Picture a surface of helices and loops, rich in aspartate and glutamate, with a few hydrophobic side chains among them. This is the face that our nanobody covers on its target, a bacterial DUF4259 domain-containing protein. Structures and outcomes alike are computed, with every verdict on binding coming from a predicted interface rather than a measurement.

The target: MGAWRYKALESDDGFDTINYIEDYIEDNYSSSDKFQLDLGKLIQRLQDIGALGKSFDDIDFYYDNTAMALVELFFIFKDDGYLHYGNGNEIQEGLKLRLTEFKGDKLALGFLLRYMQDMINEVPDEDGERESVELWRDSNCFEEWKEHLNMLAKRLEQELK

The starting nanobody: EVQLVESGGGLVQAGGSLRLSCAASGFSIRNGSAYWYRQAPGKEREWVAAIRSSGRTKYADSVKGRFTISRDNSKNTVYLQMNSLKPEDTAVYYCNVVRISDDGYEHRYWGQGTQVTVSS

This is the structural model for those sequences.
Amino acid sequence: MGAWRYKALESDDGFDTINYIEDYIEDNYSSSDKFQLDLGKLIQRLQDIGALGKSFDDIDFYYDNTAMALVELFFIFKDDGYLHYGNGNEIQEGLKLRLTEFKGDKLALGFLLRYMQDMINEVPDEDGERESVELWRDSNCFEEWKEHLNMLAKRLEQELK
Amino acid sequence: EVQLVESGGGLVQAGGSLRLSCAASGFSIRNGSAYWYRQAPGKEREWVAAIRSSGRTKYADSVKGRFTISRDNSKNTVYLQMNSLKPEDTAVYYCNVVRISDDGYEHRYWGQGTQVTVSS
């Protein structure tokens, strides 16, 4: 309950990320008994469909949330061996048996680390304060949101070592 | 009941003006970011304008200088003033609001759209 607040996967926009990943799996692996996910290819797919910006200067609340959700899912898989959200619901029924690995190379991990760092460091939009920072600062959970980002960034740094 | 309802669309000649409204009920827009999107037949939905809770605005290049987004928090309403309209502006216009609830959950709401038709 309180542990689910400020997480990207516990948001209306976070459900979009789950749906995009389900669509990606259906498009590429619907006939595969076993398959692996690649973080770099997911990033490219999300950029192609407009769920992530094509540059770090293209700042949008939706993009920040998508990047967070993807990092959250990557570490959910690394921790638990399958992709899930909420109270342990599989992203797609039967996926636990089919998805054998979720890989991320240094380029992909670095890309997502930059997103986390830009939110943590409050890198401004061209026209002012970063939108995600503005919205979360107005909430009662700004510090928890920042702590969560710092945790994600630290884990990404560990993977890059 | 939580709703966003757009109004103010219609038929207008090129060079004319329209003002769209987006009235929210069931939640407050005060601490949210609001957006206008549009979708022409056979095309993907495209972003048009944004206004933040701070009042800061941002526009797509195609509408800069012609469109103005604004908000009135006391009326719980977002507006889009559209001047110097072109046939290319013909589309269904949708408003959208994202906010963080007091207990820390992100919510995004969409309206059902209002038709704008610009005749040559």

Numbering is sequential along each chain. A script chooses the mutations, all in the binder, and each candidate is compared with the baseline, the best design so far.

## Candidate 1

Y105R/E106F comes out behind in the prediction. Binder Tyr105 rests against target Arg5, which arginine only grazes. Phe106 still lies against target Ser11, Asp13 and Phe61, but lacks the hydrogen bonds Glu106 makes to Ser11 and the nearby backbone. Either loss could be responsible.

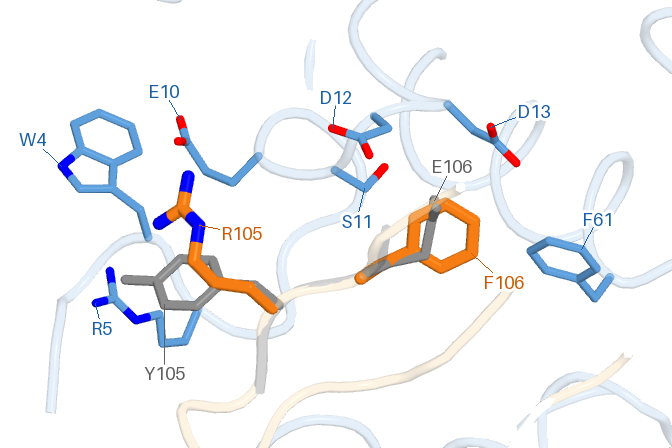
Y105R/E106F near target Arg5, Ser11, Asp13 and Phe61, with old side chains gray, new ones orange and target residues blue. These views use one predicted model apiece and draw its polar contacts as dashes; the text goes by what most predictions agree on, which may be fewer bonds.

## Candidate 2

With Y35G/R108K, predicted binding is much weaker. Glycine erases binder Tyr35's hydrogen bond to target Glu131. Lys108 keeps the arginine's salt bridge to target Asp13 and adds one to Asp16, so suspicion falls on the missing tyrosine, although binder Asp102 also lets go of target Asn140.

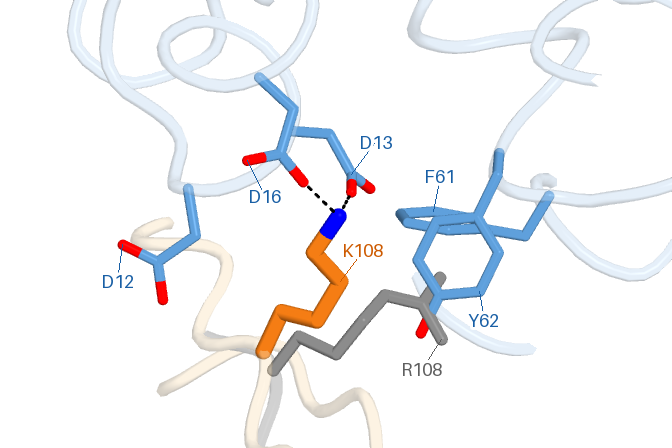
R108K beside target Asp12, Asp13, Asp16 and Tyr62.

## Candidate 3

S33T/I100W falls behind in the prediction. Threonine loses binder Ser33's hydrogen bond to target Glu131. Ile100 sits among the target's Phe61, Leu135, Trp136 and Ser139; tryptophan bonds to the Leu135 backbone but gives up Phe61. The larger ring may fit this hydrophobic patch less well.

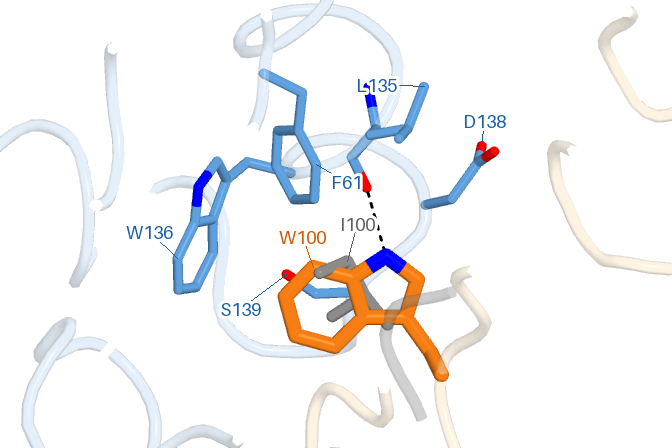
I100W among target Phe61, Leu135, Trp136 and Ser139.

## Candidate 4

S53K/Y105I leaves predicted binding about level. Binder Ser53 hydrogen-bonds to target Glu134 and Asp138; lysine reaches the Glu134 backbone and forms a salt bridge with Asp138. Neighboring Ser54 loses its bonds to Glu134, perhaps cancelling the gain. Ile105 takes over the tyrosine's contact with target Arg5.

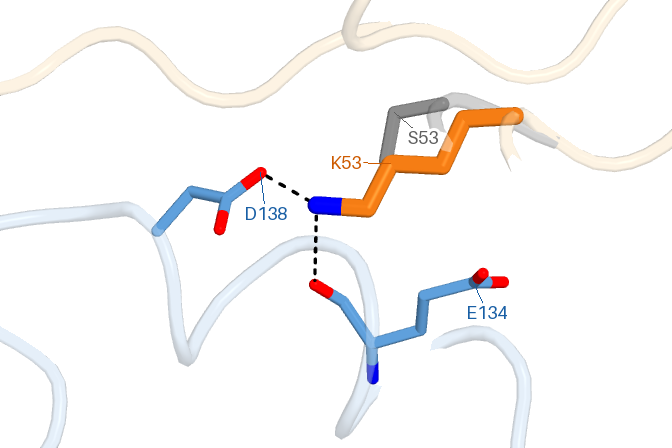
S53K next to target Glu134 and Asp138.

## Candidate 5

For I100R/Y105T, the prediction puts the candidate far behind. The complex cannot be modelled reliably, so we have no new contacts to read. A charge in the hydrophobic patch around binder Ile100 is a plausible cause, but Tyr105, which lies against target Arg5, is replaced too.

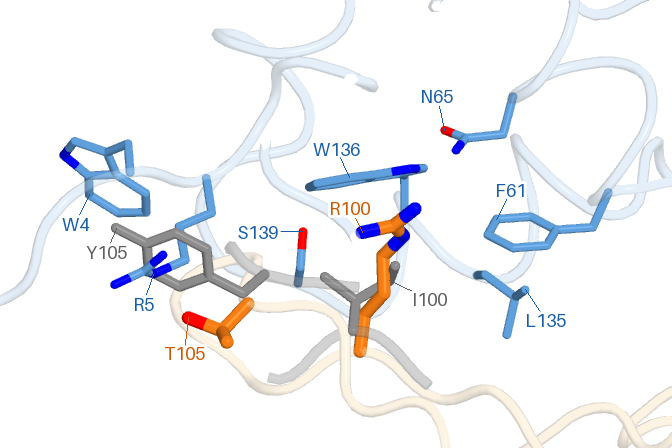
I100R/Y105T with target Arg5, Phe61, Leu135 and Trp136.

## Candidate 6

Y35K/E106Y weakens predicted binding. Binder Lys35 trades a hydrogen bond to target Glu131 for salt bridges with Glu131 and Asp60. Tyr106 reaches target Asn65 and Trp136, but drops the glutamate's bonds to the Asp12 and Asp13 backbone. Those bonds may matter more than the added contacts.

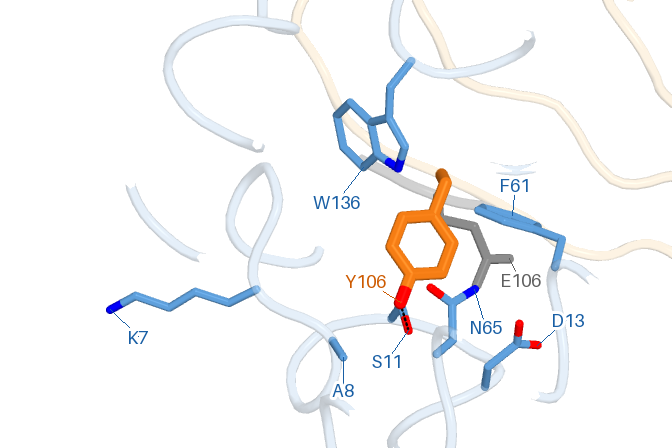
E106Y among target Ser11, Asp13, Phe61, Asn65 and Trp136.

## Candidate 7

R52D/S53Y comes out far behind in the prediction. Binder Arg52 forms salt bridges with target Asp125 and Glu134; aspartate loses them and sets a negative charge beside Glu134, so repulsion is likely. Tyr53 meanwhile swaps the serine's hydrogen bonds for contact with target Glu134 and Leu135.

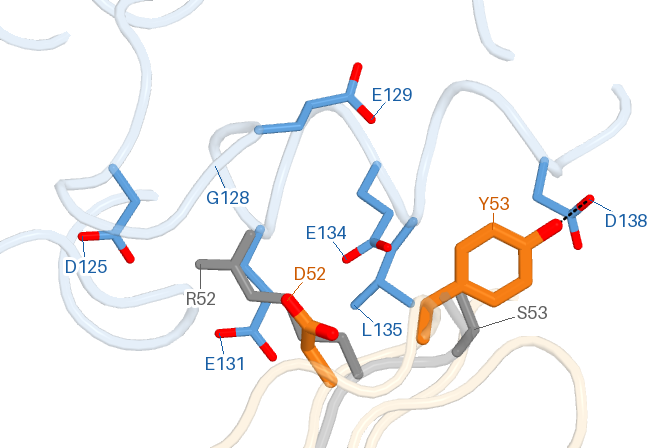
R52D/S53Y facing target Asp125, Glu134, Leu135 and Asp138.

## Candidate 8

With I100Q/G104L, predicted binding drops sharply. Again no trustworthy arrangement of the complex emerges. Glutamine puts a polar group where binder Ile100 meets hydrophobic side chains, while leucine adds bulk where Gly104 just brushes the target. Either might unsettle CDR3.

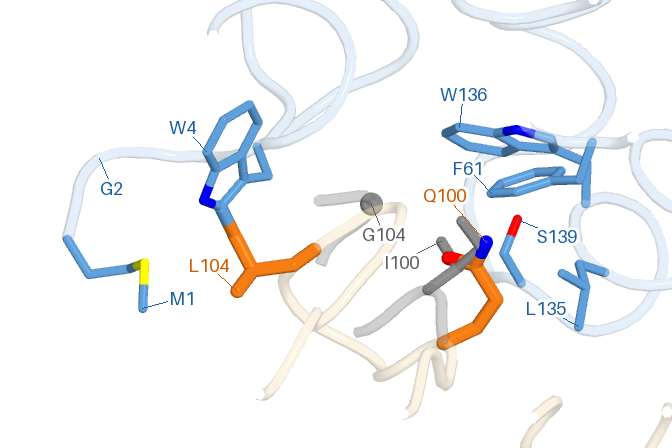
I100Q/G104L with target Trp4, Phe61, Leu135 and Trp136.

## Candidate 9

D102N/G104A finishes roughly even in the prediction. Binder residue 102 bonds to target Asn140 through its backbone, which asparagine does just as aspartate did. Ala104 settles against target Trp136 and Cys141, so there seems to be room for a methyl group, without evident benefit.

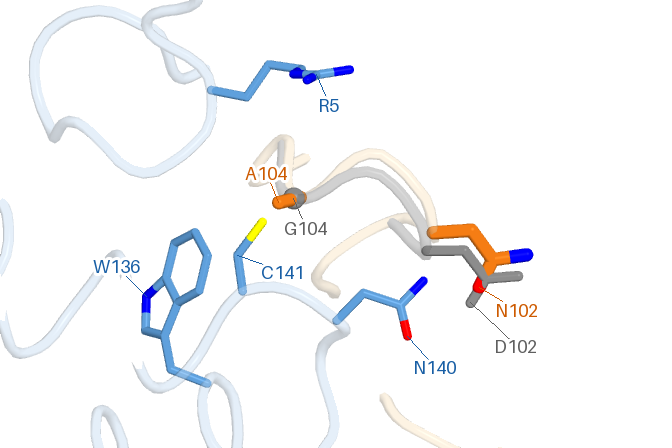
D102N/G104A near target Trp136, Asn140 and Cys141.

## Candidate 10

G32A/R56Y comes out ahead in the prediction. Binder Arg56 touches target Asp127 and bonds to its backbone, without forming a salt bridge. Tyrosine lies along Asp127 and Gly128 and bonds to the Asp125 backbone, perhaps fitting this loop better. Ala32, like glycine, only skims target Leu135, but could steady CDR1. Both mutations enter the baseline.

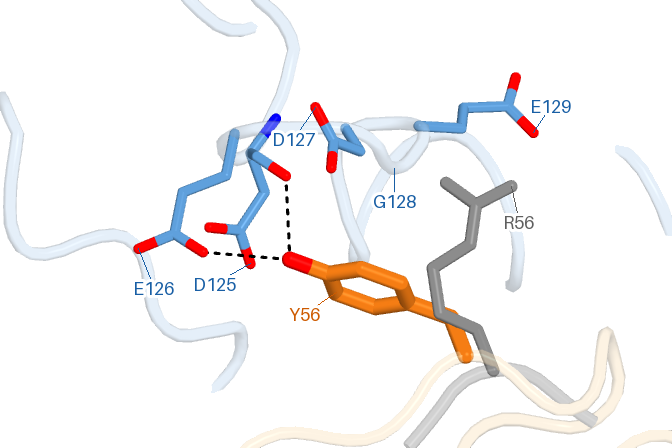
R56Y along target Asp125, Asp127 and Gly128.

## Candidate 11

A32I/E106R makes predicted binding much weaker. Binder Glu106 sits close to the like-charged target Asp13, and arginine turns that into a salt bridge, but sacrifices the bonds to the target backbone. Ile32 makes little contact, while binder Ser33 and Tyr35 both lose target Glu131. The damage could come from either loop.

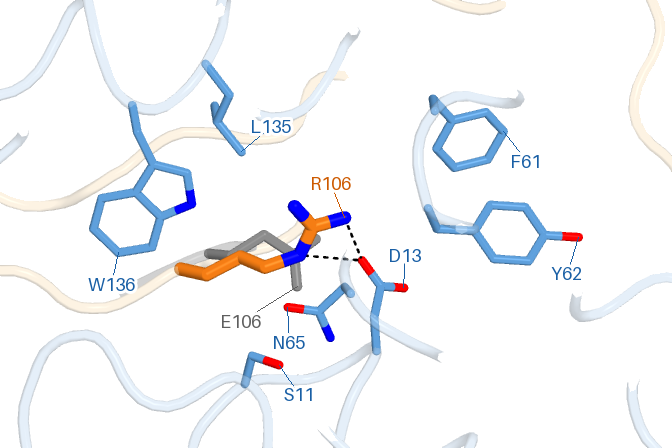
E106R among target Ser11, Asp13, Asn65 and Leu135.

## Candidate 12

G104Y/Y105N lands far behind in the prediction. Binder Tyr104 gains contact with target Arg5, Asn140 and Cys141, though Asp102 loses its bond to Asn140. In this baseline, Tyr105 covers target Arg5 and Glu10 through Asp12, hydrogen-bonding to Asp12. Asparagine keeps almost none of that, a likely cost.

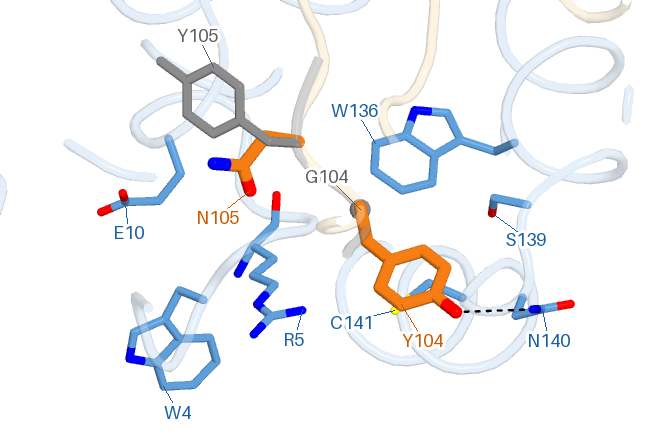
G104Y/Y105N near target Arg5, Glu10, Asn140 and Cys141.

## Candidate 13

With S33G/K58F, predicted binding is far weaker. Glycine removes binder Ser33's hydrogen bond to target Glu131. Lys58 has a salt bridge to target Asp125 and a bond to the Ile59 backbone, whereas phenylalanine finds no lasting partner. Both mutations strip polar anchors, and we cannot apportion the loss.

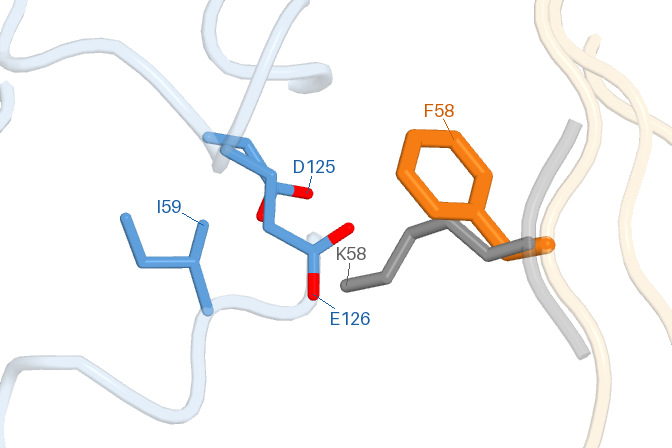
K58F near target Ile59, Asp125 and Glu126.

## Candidate 14

S53K/D102Q makes little difference to predicted binding. Binder Lys53 again replaces serine's hydrogen bonding with a bond to the target's Glu134 backbone and a salt bridge to Asp138, with no net gain. Gln102 preserves the backbone link to target Asn140 and adds a bond to the Asp138 backbone.

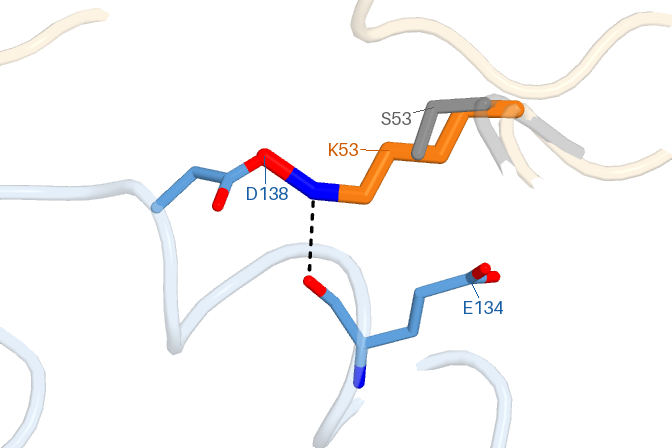
S53K beside target Glu134 and Asp138.

## Candidate 15

E106P/R108K trails the baseline in the prediction. Binder Pro106 touches target Phe15, Phe61 and Trp136, but has neither a backbone NH nor a polar side chain to maintain the glutamate's hydrogen bonds. Lys108 leaves the arginine's partners, target Asp12 and Asp13, for Gly14, Asp16 and Tyr62. Losing that acidic pair probably hurts.

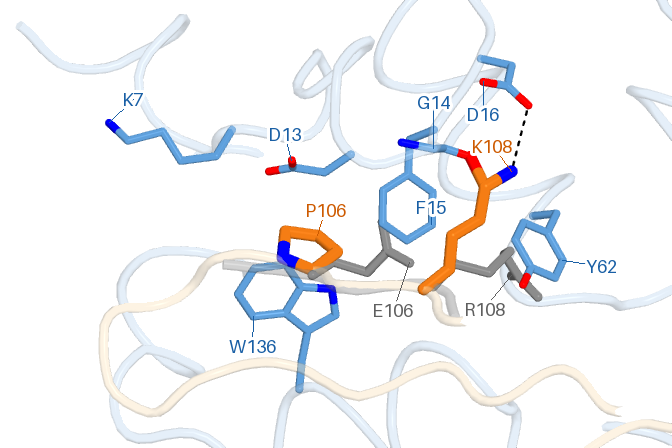
E106P/R108K among target Asp13, Phe15, Asp16 and Tyr62.

## Candidate 16

For D102I/D103E, predicted binding is essentially unchanged. Even isoleucine at binder position 102 keeps the backbone bond to target Asn140, suggesting that the side chain matters little. Glu103, like the aspartate before it, hardly reaches target Arg5 and Cys141.

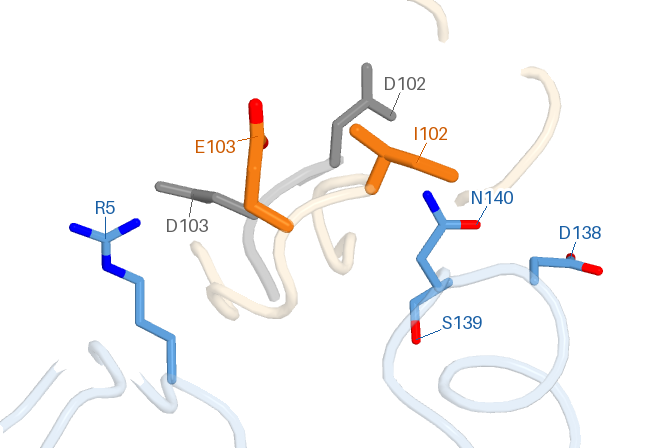
D102I/D103E near target Arg5, Ser139 and Asn140.

## Candidate 17

R52Y/Y56L gives stronger predicted binding. Binder Tyr52 surrenders the arginine's salt bridges, yet still lies against target Glu131 and Glu134 and hydrogen-bonds to Asp125. Leu56 retains only the tyrosine's contact with target Gly128. The contacts do not readily explain the gain, but they suggest that position 52 can do without a positive charge. Both mutations join the baseline.

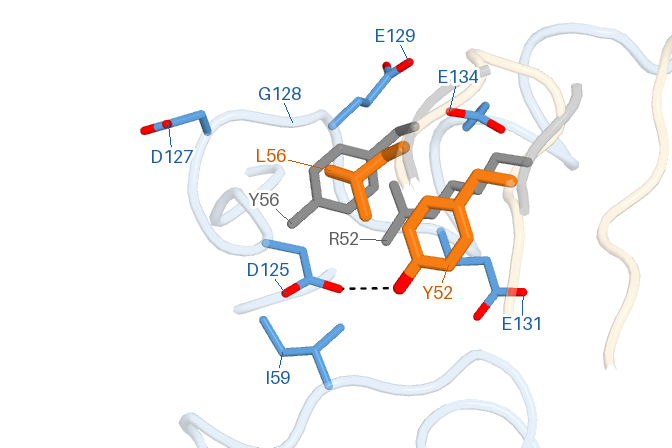
R52Y/Y56L facing target Asp125, Gly128, Glu131 and Glu134.

## Candidate 18

I100V/R108I ends up far behind in the prediction. The shorter binder Val100 keeps target Leu135 and Trp136 but loses Phe61 and Ser139. Ile108 touches target Ser11, Asp12 and Tyr62, without the arginine's salt bridge to Asp13. The binder shifts on the target, possibly because both CDR3 anchors loosen together.

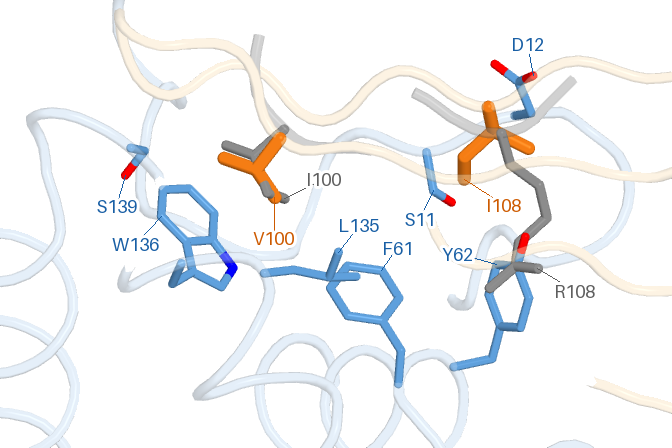
I100V/R108I with target Asp12, Phe61, Leu135 and Trp136.

## What the predictions favor

The best design overall is candidate 17, carrying G32A/R52Y/R56L relative to the start. Its modelled interface is confident, and its predicted binding is much stronger than the starting nanobody's.

Its sequence: EVQLVESGGGLVQAGGSLRLSCAASGFSIRNASAYWYRQAPGKEREWVAAIYSSGLTKYADSVKGRFTISRDNSKNTVYLQMNSLKPEDTAVYYCNVVRISDDGYEHRYWGQGTQVTVSS

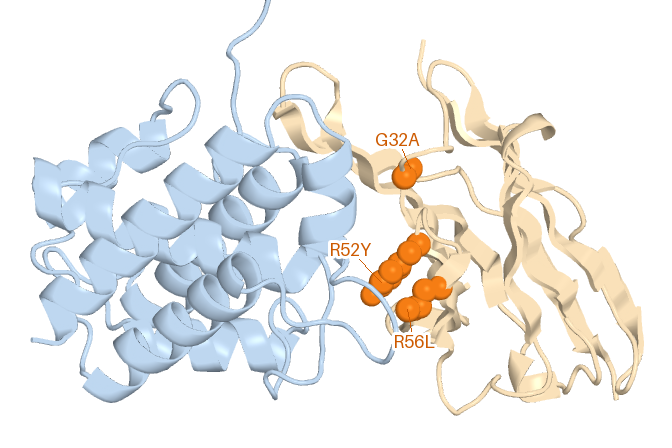
The whole final complex, with the target pale blue, the binder pale orange and side chains that differ from the start as orange spheres.

Because the mutations come in pairs, each preference is an inference. In the binder's CDR1, the predictions favor Ser33 and Tyr35 as hydrogen-bond donors to target Glu131, beside a small Ala32. In CDR2, they favor Tyr52 lying across target Glu131 and Glu134, Leu56 against Gly128, and a positive Lys58 paired with Asp125. Binder Ser53 and Ser54 supply hydrogen bonds to target Glu134.

In CDR3, they favor the medium-sized, hydrophobic Ile100 against target Phe61, Leu135 and Trp136. Binder Tyr105, Glu106 and Arg108 hold the target stretch from Glu10 to Asp13 through ring contact, hydrogen bonds and a salt bridge. Binder position 102 tolerates varied side chains, while 104 seems best kept small.

The predictions discourage a negative charge at binder position 52, a different size or polarity at 100, and giving up the hydrogen bonds of Glu106. However acidic this surface looks, added positive charge brings no predicted gain in these candidates; what it appears to reward is a close fit with well-placed hydrogen bonds.